# Side-chain edits at the interface of a nanobody and a CATRA-associated small protein

The target was a CATRA-Associated Small Protein domain-containing protein from Pseudonocardiaceae.

Target sequence, possibly one domain of the protein: MLEREARNDALDVLDDLLGWELPSDRWPEVSARLTALAAAVRANDSAGVTAATVQLELISPLMGPGMGKEPTVPPTDAVREQQAEIVDSLRDKPDDDHPRTG

Starting nanobody, numbered sequentially along the chain: QVQLVESGGGLVQTGGSLRLSCAASGRTDSIKAMGWFRQAPGKEREFVSSILLPGDITFYANSVKGRFTISRDNAKNTVYLQMNSLKAEDTAVYYCAAGLRIRANARPPEFYNYWGQGTQVTVSS

Modelled complex:
């Protein structure tokens, strides 16, 4: 079971990332970090989820003023699919504030 | 609710050093970032430095990089700003801020949820 704060922190970054615009060669780095996040979610590893969330934030297009000088693109279809799968997995898992019944 | 209390401000000569402290109390387990801002009279509050608490990742405004160091005491929810090689331009009220979200490079003040009352730093030539 994932801690509520780790789950919510990850969902926040995952929602933000749909609006990101990055140079095209940065999206494979995003994909690698999404793979790590997915693995931590499957393992119910709250510390791993938080670590992967921080790593995603470090790629974000707002890491510094002036990053908009290079051509940028929105997320690829593959990244969008990874994001959606992780979001679905996080919304299906119980947390310590909203236990599942049954 | 989080309360932030700054200390360590004062009067110092150009080239001198000061160490600011910010102690967080209350619901501190929810804090994900802490930062320092400063405001000189008639100017907008400006970003100085911040630290993401997961991973202790630090960020600095270009005007202070190499002179200021942010750090924290892991056991006490206290952050510090070591200010070396102080210049007249560093004169300001320094504010501690705490944020509840993991946001890299959180320079805009609106990313922070709680603020201290400020501590005056005056650098005389």
């Amino acid at each position: 079971m994932l801690e509520r704060e780790a789950r919510n922190d990850a969902l926040d970054v995952l929602d933000d990332l749909l609006g990101w615009e990055l140079p095209s060669d940065r999206w494979p780095e995003v994909s690698a970090r999404l793979t790590a996040l997915a693995a931590a979610v499957r393992a119910n590893d709250s510390a791993g989820v938080t670590a992967a969330t921080v790593q995603l934030e470090l790629i974000s297009p707002l890491m510094g003023p002036g990053m908009g000088k290079e051509p940028t693109v929105p997320p690829t279809d593959a990244v969008r699919e990874q994001q959606a799968e992780i979001v679905d997995s996080l919304r299906d898992k119980p947390d310590d504030d909203h236990p599942r019944t049954g | 609710q989080v309360q932030l209390v700054e200390s360590g401000g004062g009067l110092v000569q150009t080239g001198g050093s000061l160490r600011l402290s910010c102690a967080a109390s209350g619901r501190t387990d929810s804090i994900k970032a802490m930062g320092w801002f400063r405001q000189a009279p008639g100017k907008e509050r400006e970003f100085v430095s911040s630290i993401l608490l997961p991973g202790d990742i630090t960020f600095y405004a270009n005007s202070v990089k190499g002179r200021f160091t942010i750090s924290r005491d892991n056991a006490k929810n206290t952050v510090y700003l070591q200010m070396n090689s102080l210049k007249a331009e560093d004169t300001a009220v320094y504010y501690c801020a705490a944020g509840l979200r993991i946001r890299a490079n959180a320079r805009p003040p609106e990313f922070y949820n709680y603020w201290g009352q400020g501590t005056q730093v005056t650098v005389s030539s």

All structures and changes in binding described here were predicted computationally, and none was confirmed by measurement.

## CDR3 position 107 and the CDR1 loop

In the first step, the binder with R107I was predicted to be comparable to the parent sequence, the best design at that point. Neither arginine nor isoleucine at this CDR3 position made a steady contact with the target, which may explain why exchanging a charged side chain for a hydrophobic one mattered little. The binder's Asn105 lost its hydrogen bond to the backbone of target Leu62 at no evident cost. The edit was not retained.

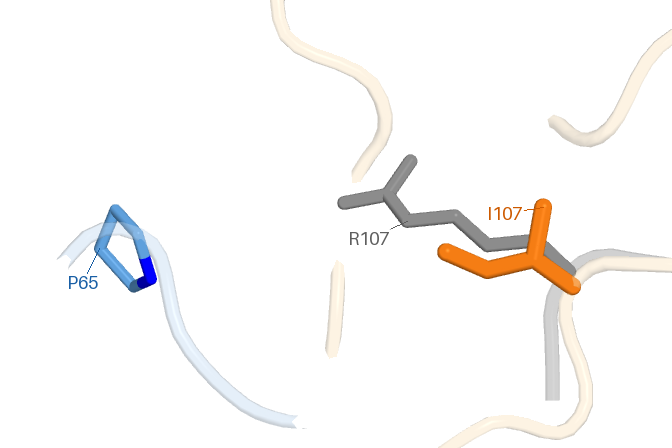
R107I near target Pro65, with the old side chain in gray, the new one in orange and target residues in blue. Throughout, dashed lines are the polar contacts of just the one model drawn; only those that persist from model to model count as bonds in the text.

The CDR1 edits S30G and K32Y together seemed to hurt predicted binding severely. In the parent sequence, Ser30 only grazed target Glu5, whereas Lys32 formed salt bridges with Glu5 and Asp9 on a target helix. The variant could not be placed reliably on the target and was discarded. Loss of the positive charge was a plausible cause, although glycine may also have loosened the loop.

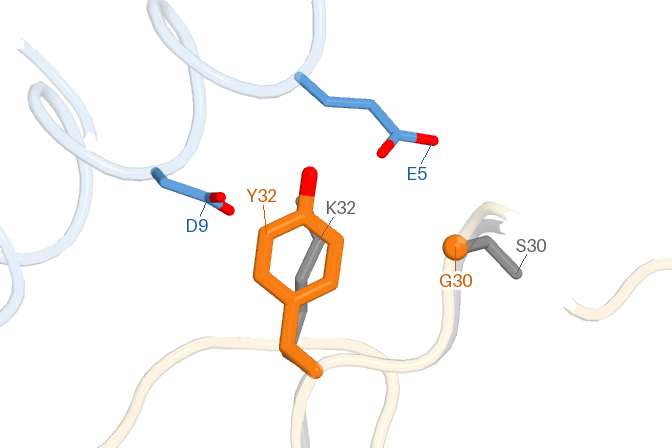
S30G and K32Y, laid onto the parent's pose, with target Glu5 and Asp9.

The pair S30N and K32H was likewise predicted to render the binder far less potent, and again left its placement uncertain. Histidine is shorter than lysine and mostly uncharged at neutral pH, so it would be a poor partner for the target's carboxylates. The parent sequence stood. Both CDR1 variants pointed to a need for charge at position 32, but neither separated that edit from the one at position 30.

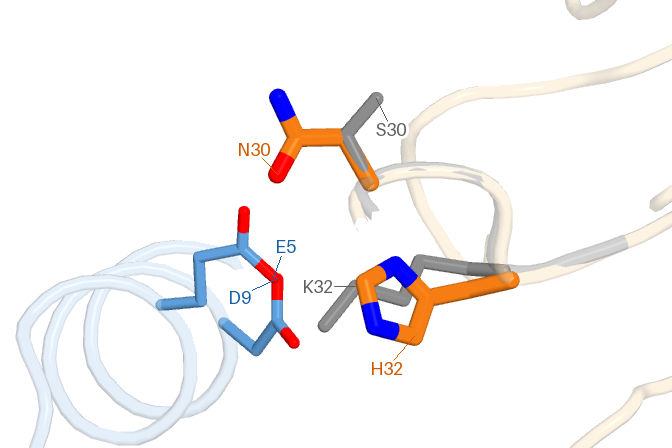
S30N and K32H, laid onto the parent's pose, with target Glu5 and Asp9.

## CDR3 against target Glu57, Leu58 and Met63

The binder with A104I was predicted to be much weaker than the parent sequence. Ala104 had rested against target Glu57, Leu58 and Met63 while its backbone formed a hydrogen bond to Glu57. With isoleucine, no dependable binding arrangement emerged. A backbone held this close to the target probably left little room for a branched hydrophobic side chain, and alanine was kept.

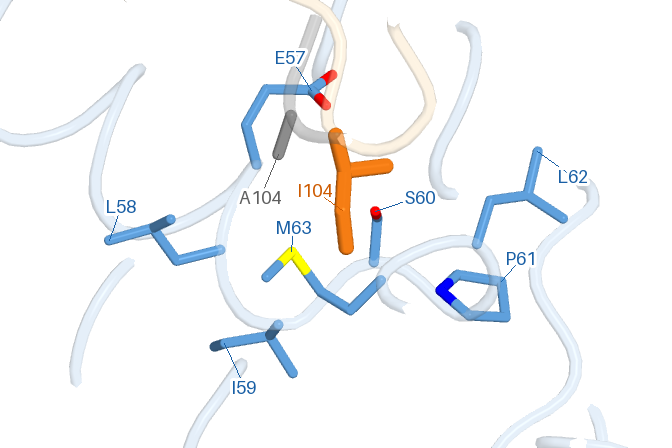
A104I, laid onto the parent's pose, with target residues Glu57 to Met63.

Combining K32R with A104I also seemed to hurt predicted binding, though less severely. Arginine preserved the charge with which the binder's Lys32 had engaged target Glu5 and Asp9, but the complex was too uncertain to show whether those salt bridges survived. The milder loss than with A104I alone was therefore weak evidence in favor of arginine. Neither edit was carried forward.

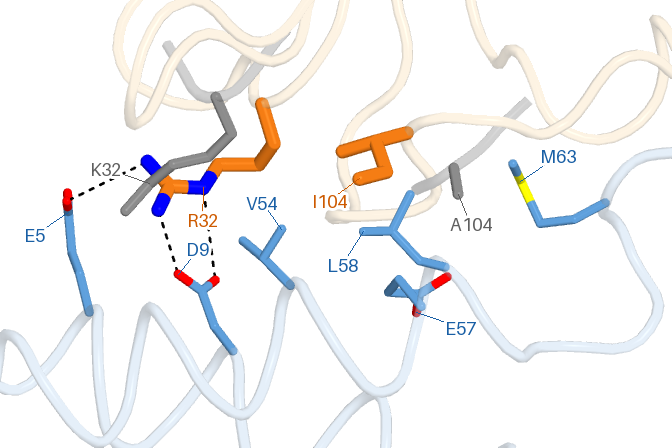
K32R and A104I, with target Glu5, Asp9, Val54, Glu57, Leu58 and Met63.

A104Y was expected to make the binder far less potent than the parent sequence. As with isoleucine, the close fit of Ala104 against the end of the target helix gave way to an unreliable placement. An aromatic ring presumably could not be accommodated there either, and the edit was dropped.

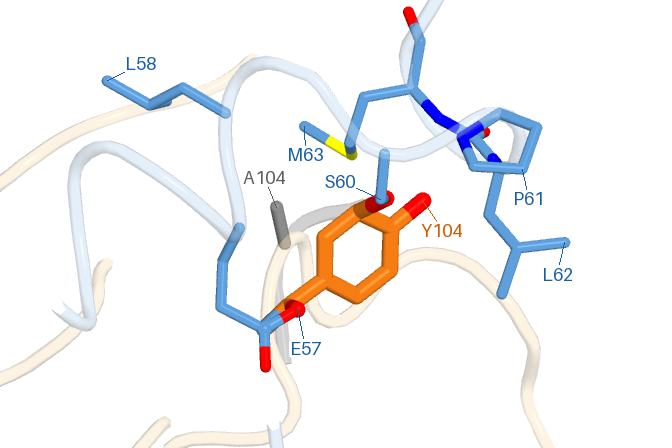
A104Y, with target Glu57, Leu58, Ser60, Pro61, Leu62 and Met63.

The binder with R107F was predicted to be stronger than the parent sequence. Where arginine had found no lasting partner, phenylalanine lay against Met63 in a target loop, and the binder's Phe59 gave up its own contact with that residue. Aromatic rings pair well with the flexible, sulfur-containing side chain of methionine, and this contact, which isoleucine had not made, may have supplied the gain. The variant became the parent sequence.

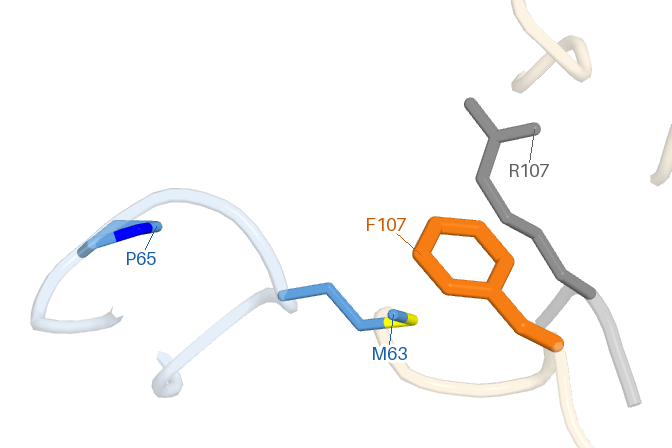
R107F, with target Met63 and Pro65.

## CDR2 and the CDR3 turn along the target helix and loop

P54I, in CDR2, seemed not to matter for predicted binding. Isoleucine touched target Thr50 just as proline had, so one nonpolar contact replaced another. Elsewhere, the binder's Asp29 no longer sat near the like charge of target Glu5, while Lys32 lost its close packing with target Asp9, changes that may have offset each other. The edit was not adopted at this step.

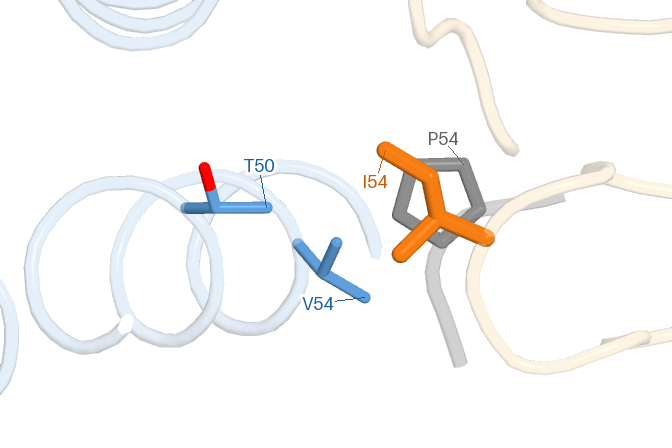
P54I, with target Thr50 and Val54.

Together, A104N and F107R were predicted to leave the binder less potent. Asn104 kept the backbone hydrogen bond and packing with target Glu57, added contact with Leu58 and Leu62, and formed hydrogen bonds to the backbone of Leu58 and Ser60. A modest polar side chain could thus be fitted here in the model. However, the return to Arg107 removed that position's contact with target Met63 and reversed the earlier gain, so the decline could not be assigned to asparagine. Both edits were set aside.

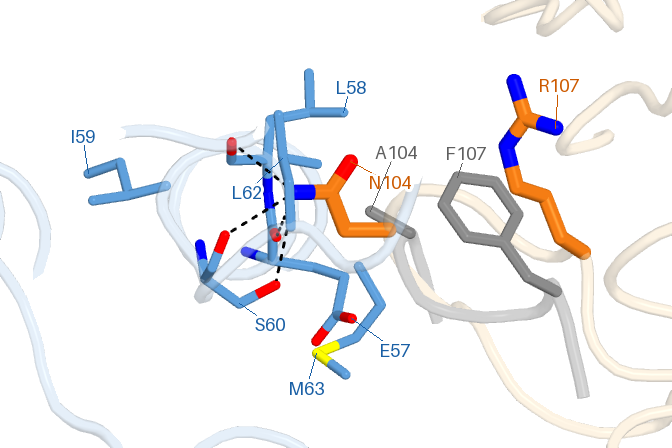
A104N and F107R, with target Glu57, Leu58, Ile59, Ser60, Leu62 and Met63.

The binder with N105L was computed to be weaker than the parent sequence and was not kept. Asn105 had lain against target Leu62, a seemingly suitable neighbor for leucine, yet the variant had no well-defined position on the target. The amide of asparagine can bond to exposed loop backbone, as it had in the starting design, and leucine's inability to do so may have been the difficulty.

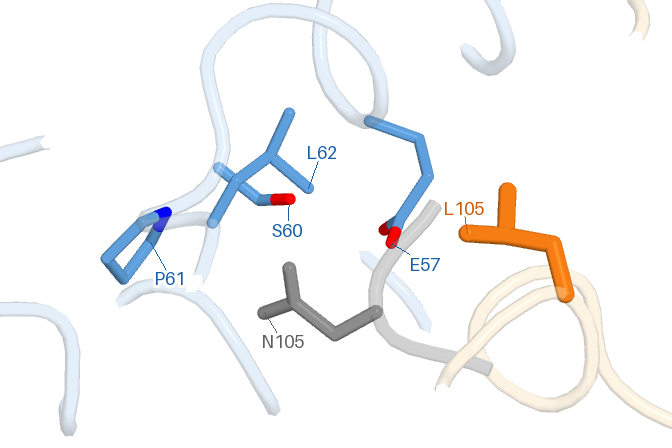
N105L, laid onto the parent's pose, with target Glu57, Ser60, Pro61 and Leu62.

I57Y, in CDR2, seemed to help predicted binding. Isoleucine had contacted only target Leu58, whereas tyrosine covered both Val54 and Leu58 and formed a hydrogen bond to Gln55. A ring ending in a hydroxyl appeared well matched to this hydrophobic helical face with a polar edge. The binder's Pro54 also gained contact with target Val54, and, as with P54I, both the Asp29–Glu5 repulsion and the Lys32–Asp9 packing between binder and target disappeared. The edit entered the parent sequence.

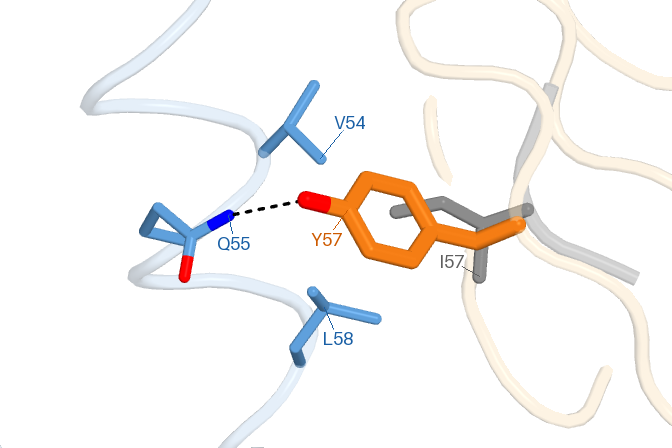
I57Y, with target Val54, Gln55 and Leu58.

P54I combined with F107P was predicted to render the binder more potent, and both edits were carried forward. Ile54 retained proline's contacts with target Thr50 and Val54. Pro107 made no steady contact, forfeiting the one with target Met63, but the binder's Asn105 gained a hydrogen bond to target Ser60. Proline may have stiffened CDR3 in a favorable shape, making a direct contact from position 107 unnecessary. Although P54I had been neutral alone, that was before Tyr57 was present, so neither edit could be given sole credit.

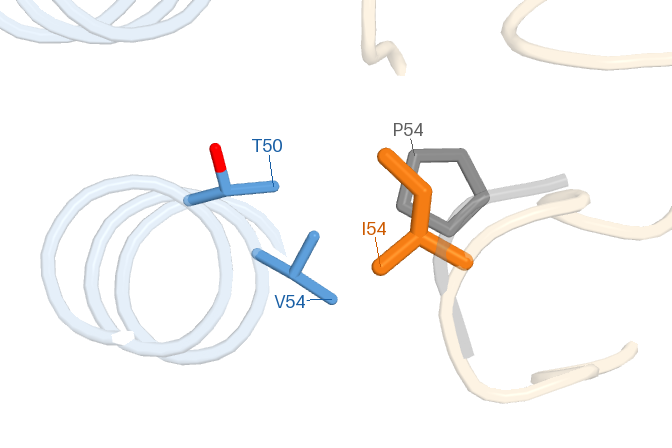
P54I, with target Thr50 and Val54.

## CDR3 facing the target loop and the acidic helix

The binder with A106S was predicted to be weaker than the parent sequence. Alanine and serine both only brushed target Met63, and the binder's Arg101 even gained a hydrogen bond to the backbone of target Asp12. The contacts did not explain the loss. Alanine was retained.

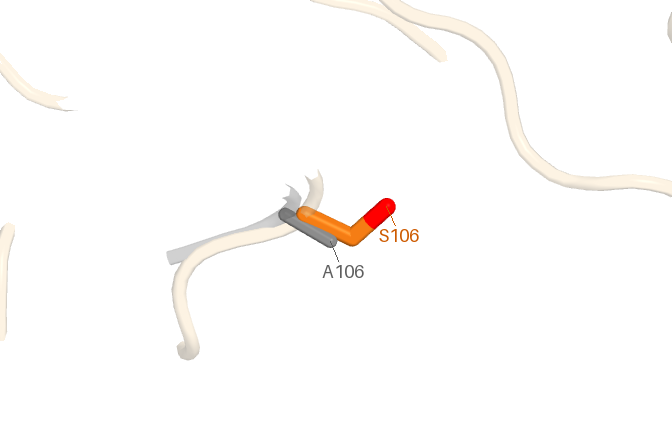
A106S, with no target residue close enough to be drawn.

F111L also seemed to hurt predicted binding and was rejected. Neither side chain touched the target consistently, so the interface offered no direct explanation. Phenylalanine may have supported the conformation of CDR3 from within the nanobody better than the smaller leucine could.

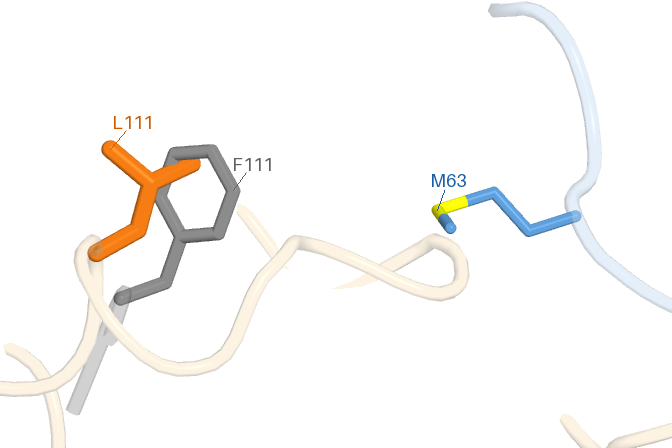
F111L, with target Met63.

N105G was expected to make the binder less potent than the parent sequence. By this step, Asn105 formed hydrogen bonds to both the side chain and backbone of target Ser60 and rested against Leu62. Glycine lost those bonds and made only glancing contact with target Leu62 and Met63. Since leucine had also fared worse, the position appeared to need polar bonding as well as volume, and asparagine stayed.

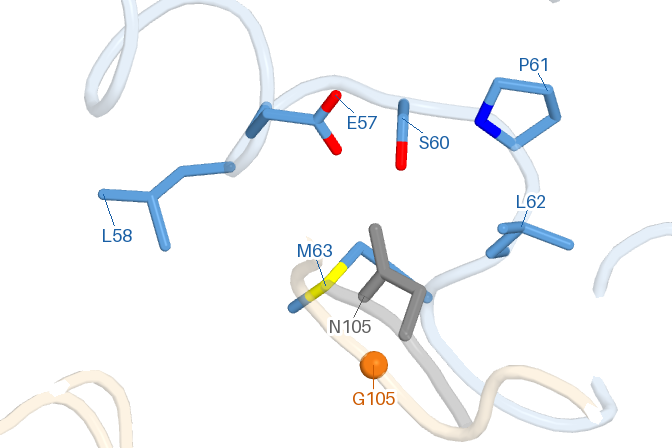
N105G, with target Glu57, Leu58, Ser60, Pro61, Leu62 and Met63.

The binder with R103N and P108I was predicted to be much weaker, and the pair was discarded. Arg103 had formed a salt bridge with target Asp12 and leaned on Asp16, whereas asparagine hydrogen-bonded to Asp16 and touched Glu57. Position 108 shifted its contact from target Met63 to Leu62. The binder's Leu52, Ile102 and Ala106 gained contacts with target Val54, Thr53 and Leu62, respectively. However, Ala104 lost its backbone hydrogen bond and packing with target Glu57, and Asn105 lost its hydrogen bond to target Ser60. This suggested a displaced CDR3, for which either edit could have been responsible.

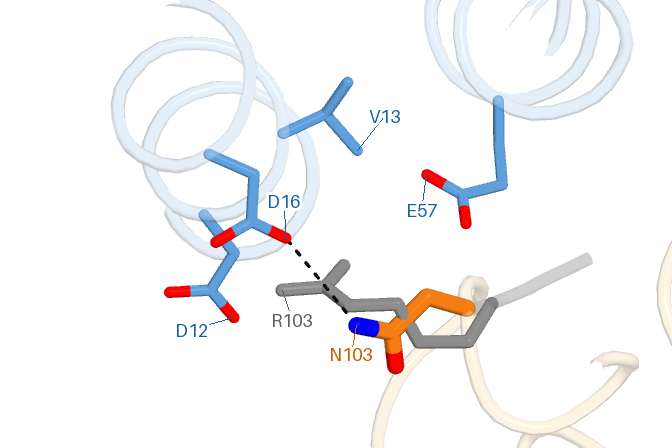
R103N, with target Asp12, Val13, Asp16 and Glu57.

R103L seemed to help predicted binding and was taken into the parent sequence. Leucine gave up arginine's contacts with target Asp12 and Asp16 and scarcely reached Glu57. The gains lay elsewhere, as the binder's Lys32, Leu52 and Ile102 settled against target Asp9, Val54 and Thr53, respectively. Removing arginine may have let the binder sit closer, while its Arg101 still supplied a partner for the acidic helix. The salt bridge from position 103 was evidently dispensable, so its loss alone was unlikely to explain the preceding step.

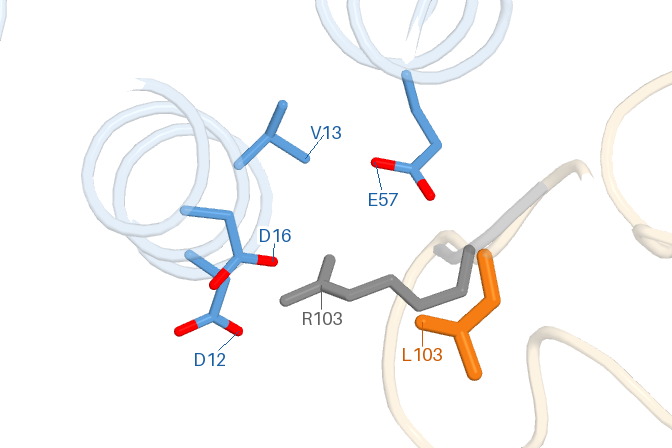
R103L, with target Asp12, Val13, Asp16 and Glu57.

A106F was predicted to render the binder far less potent and was not retained. In place of alanine's marginal contact with target Met63, Phe106 formed a backbone-to-backbone hydrogen bond with Leu62. The binder's Arg101 gained a salt bridge to target Glu57, and Phe111 reached target Leu62. Against this, Ala104 lost its backbone hydrogen bond to target Glu57 and Lys32 its packing with target Asp9. The bulky ring probably rearranged the loop, and the new contacts did not compensate.

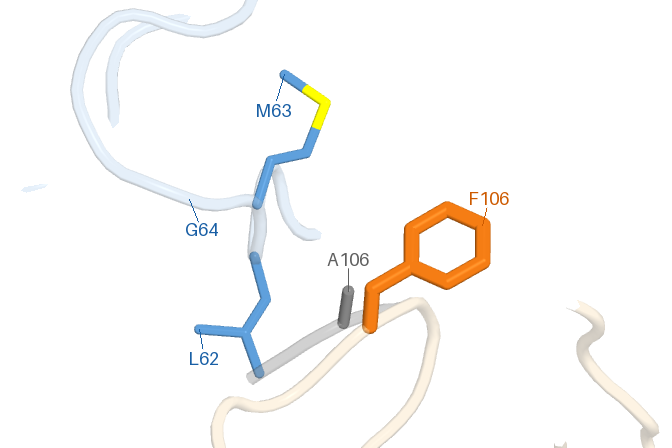
A106F, with target Leu62, Met63 and Gly64.

## The interface as a whole

The best design carried P54I, I57Y, R103L and R107P relative to the start. It was predicted to bind far better than the starting nanobody, with a confidently modelled interface.

Final sequence: QVQLVESGGGLVQTGGSLRLSCAASGRTDSIKAMGWFRQAPGKEREFVSSILLIGDYTFYANSVKGRFTISRDNAKNTVYLQMNSLKAEDTAVYYCAAGLRILANAPPPEFYNYWGQGTQVTVSS

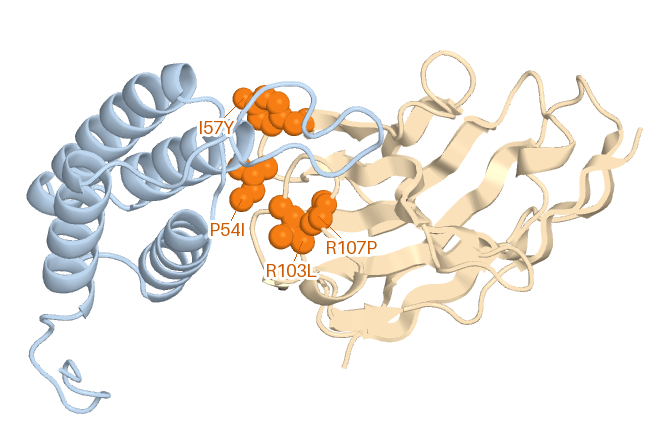
The final complex, with the target in pale blue, the binder in pale orange and side chains that differ from the start as orange spheres.

On the target's acidic helix, the predictions favored long, positively charged binder side chains: Lys32 against Glu5 and Asp9, and Arg101 against Asp12 and Asp16. A further arginine at position 103 did less well than leucine. The target helix from Thr50 to Leu58 suited the hydrophobic surface of the binder's Leu52, Ile54, Phe59 and Ile102, together with Tyr57, whose hydroxyl could reach target Gln55. Of these hydrophobic positions, only 54 and 57 were varied.

Where that helix gave way to a loop, the predictions favored a small Ala104 with its backbone bonded to target Glu57, and a polar Asn105 bonded to target Ser60 and the backbone of Leu58. Pro108 covered target Met63, and framework Asn62 bonded to the backbone of target Pro65. Ala106, Pro107 and Phe111 accompanied the best result with little direct contact, possibly by shaping CDR3.

The predictions disfavored bulky hydrophobic or aromatic residues at binder position 104, leucine or glycine at 105, serine or phenylalanine at 106 and leucine at 111, as well as paired CDR1 edits that removed the charge at 32. Added contacts did not rescue variants that lost the backbone hydrogen bond from Ala104 to target Glu57.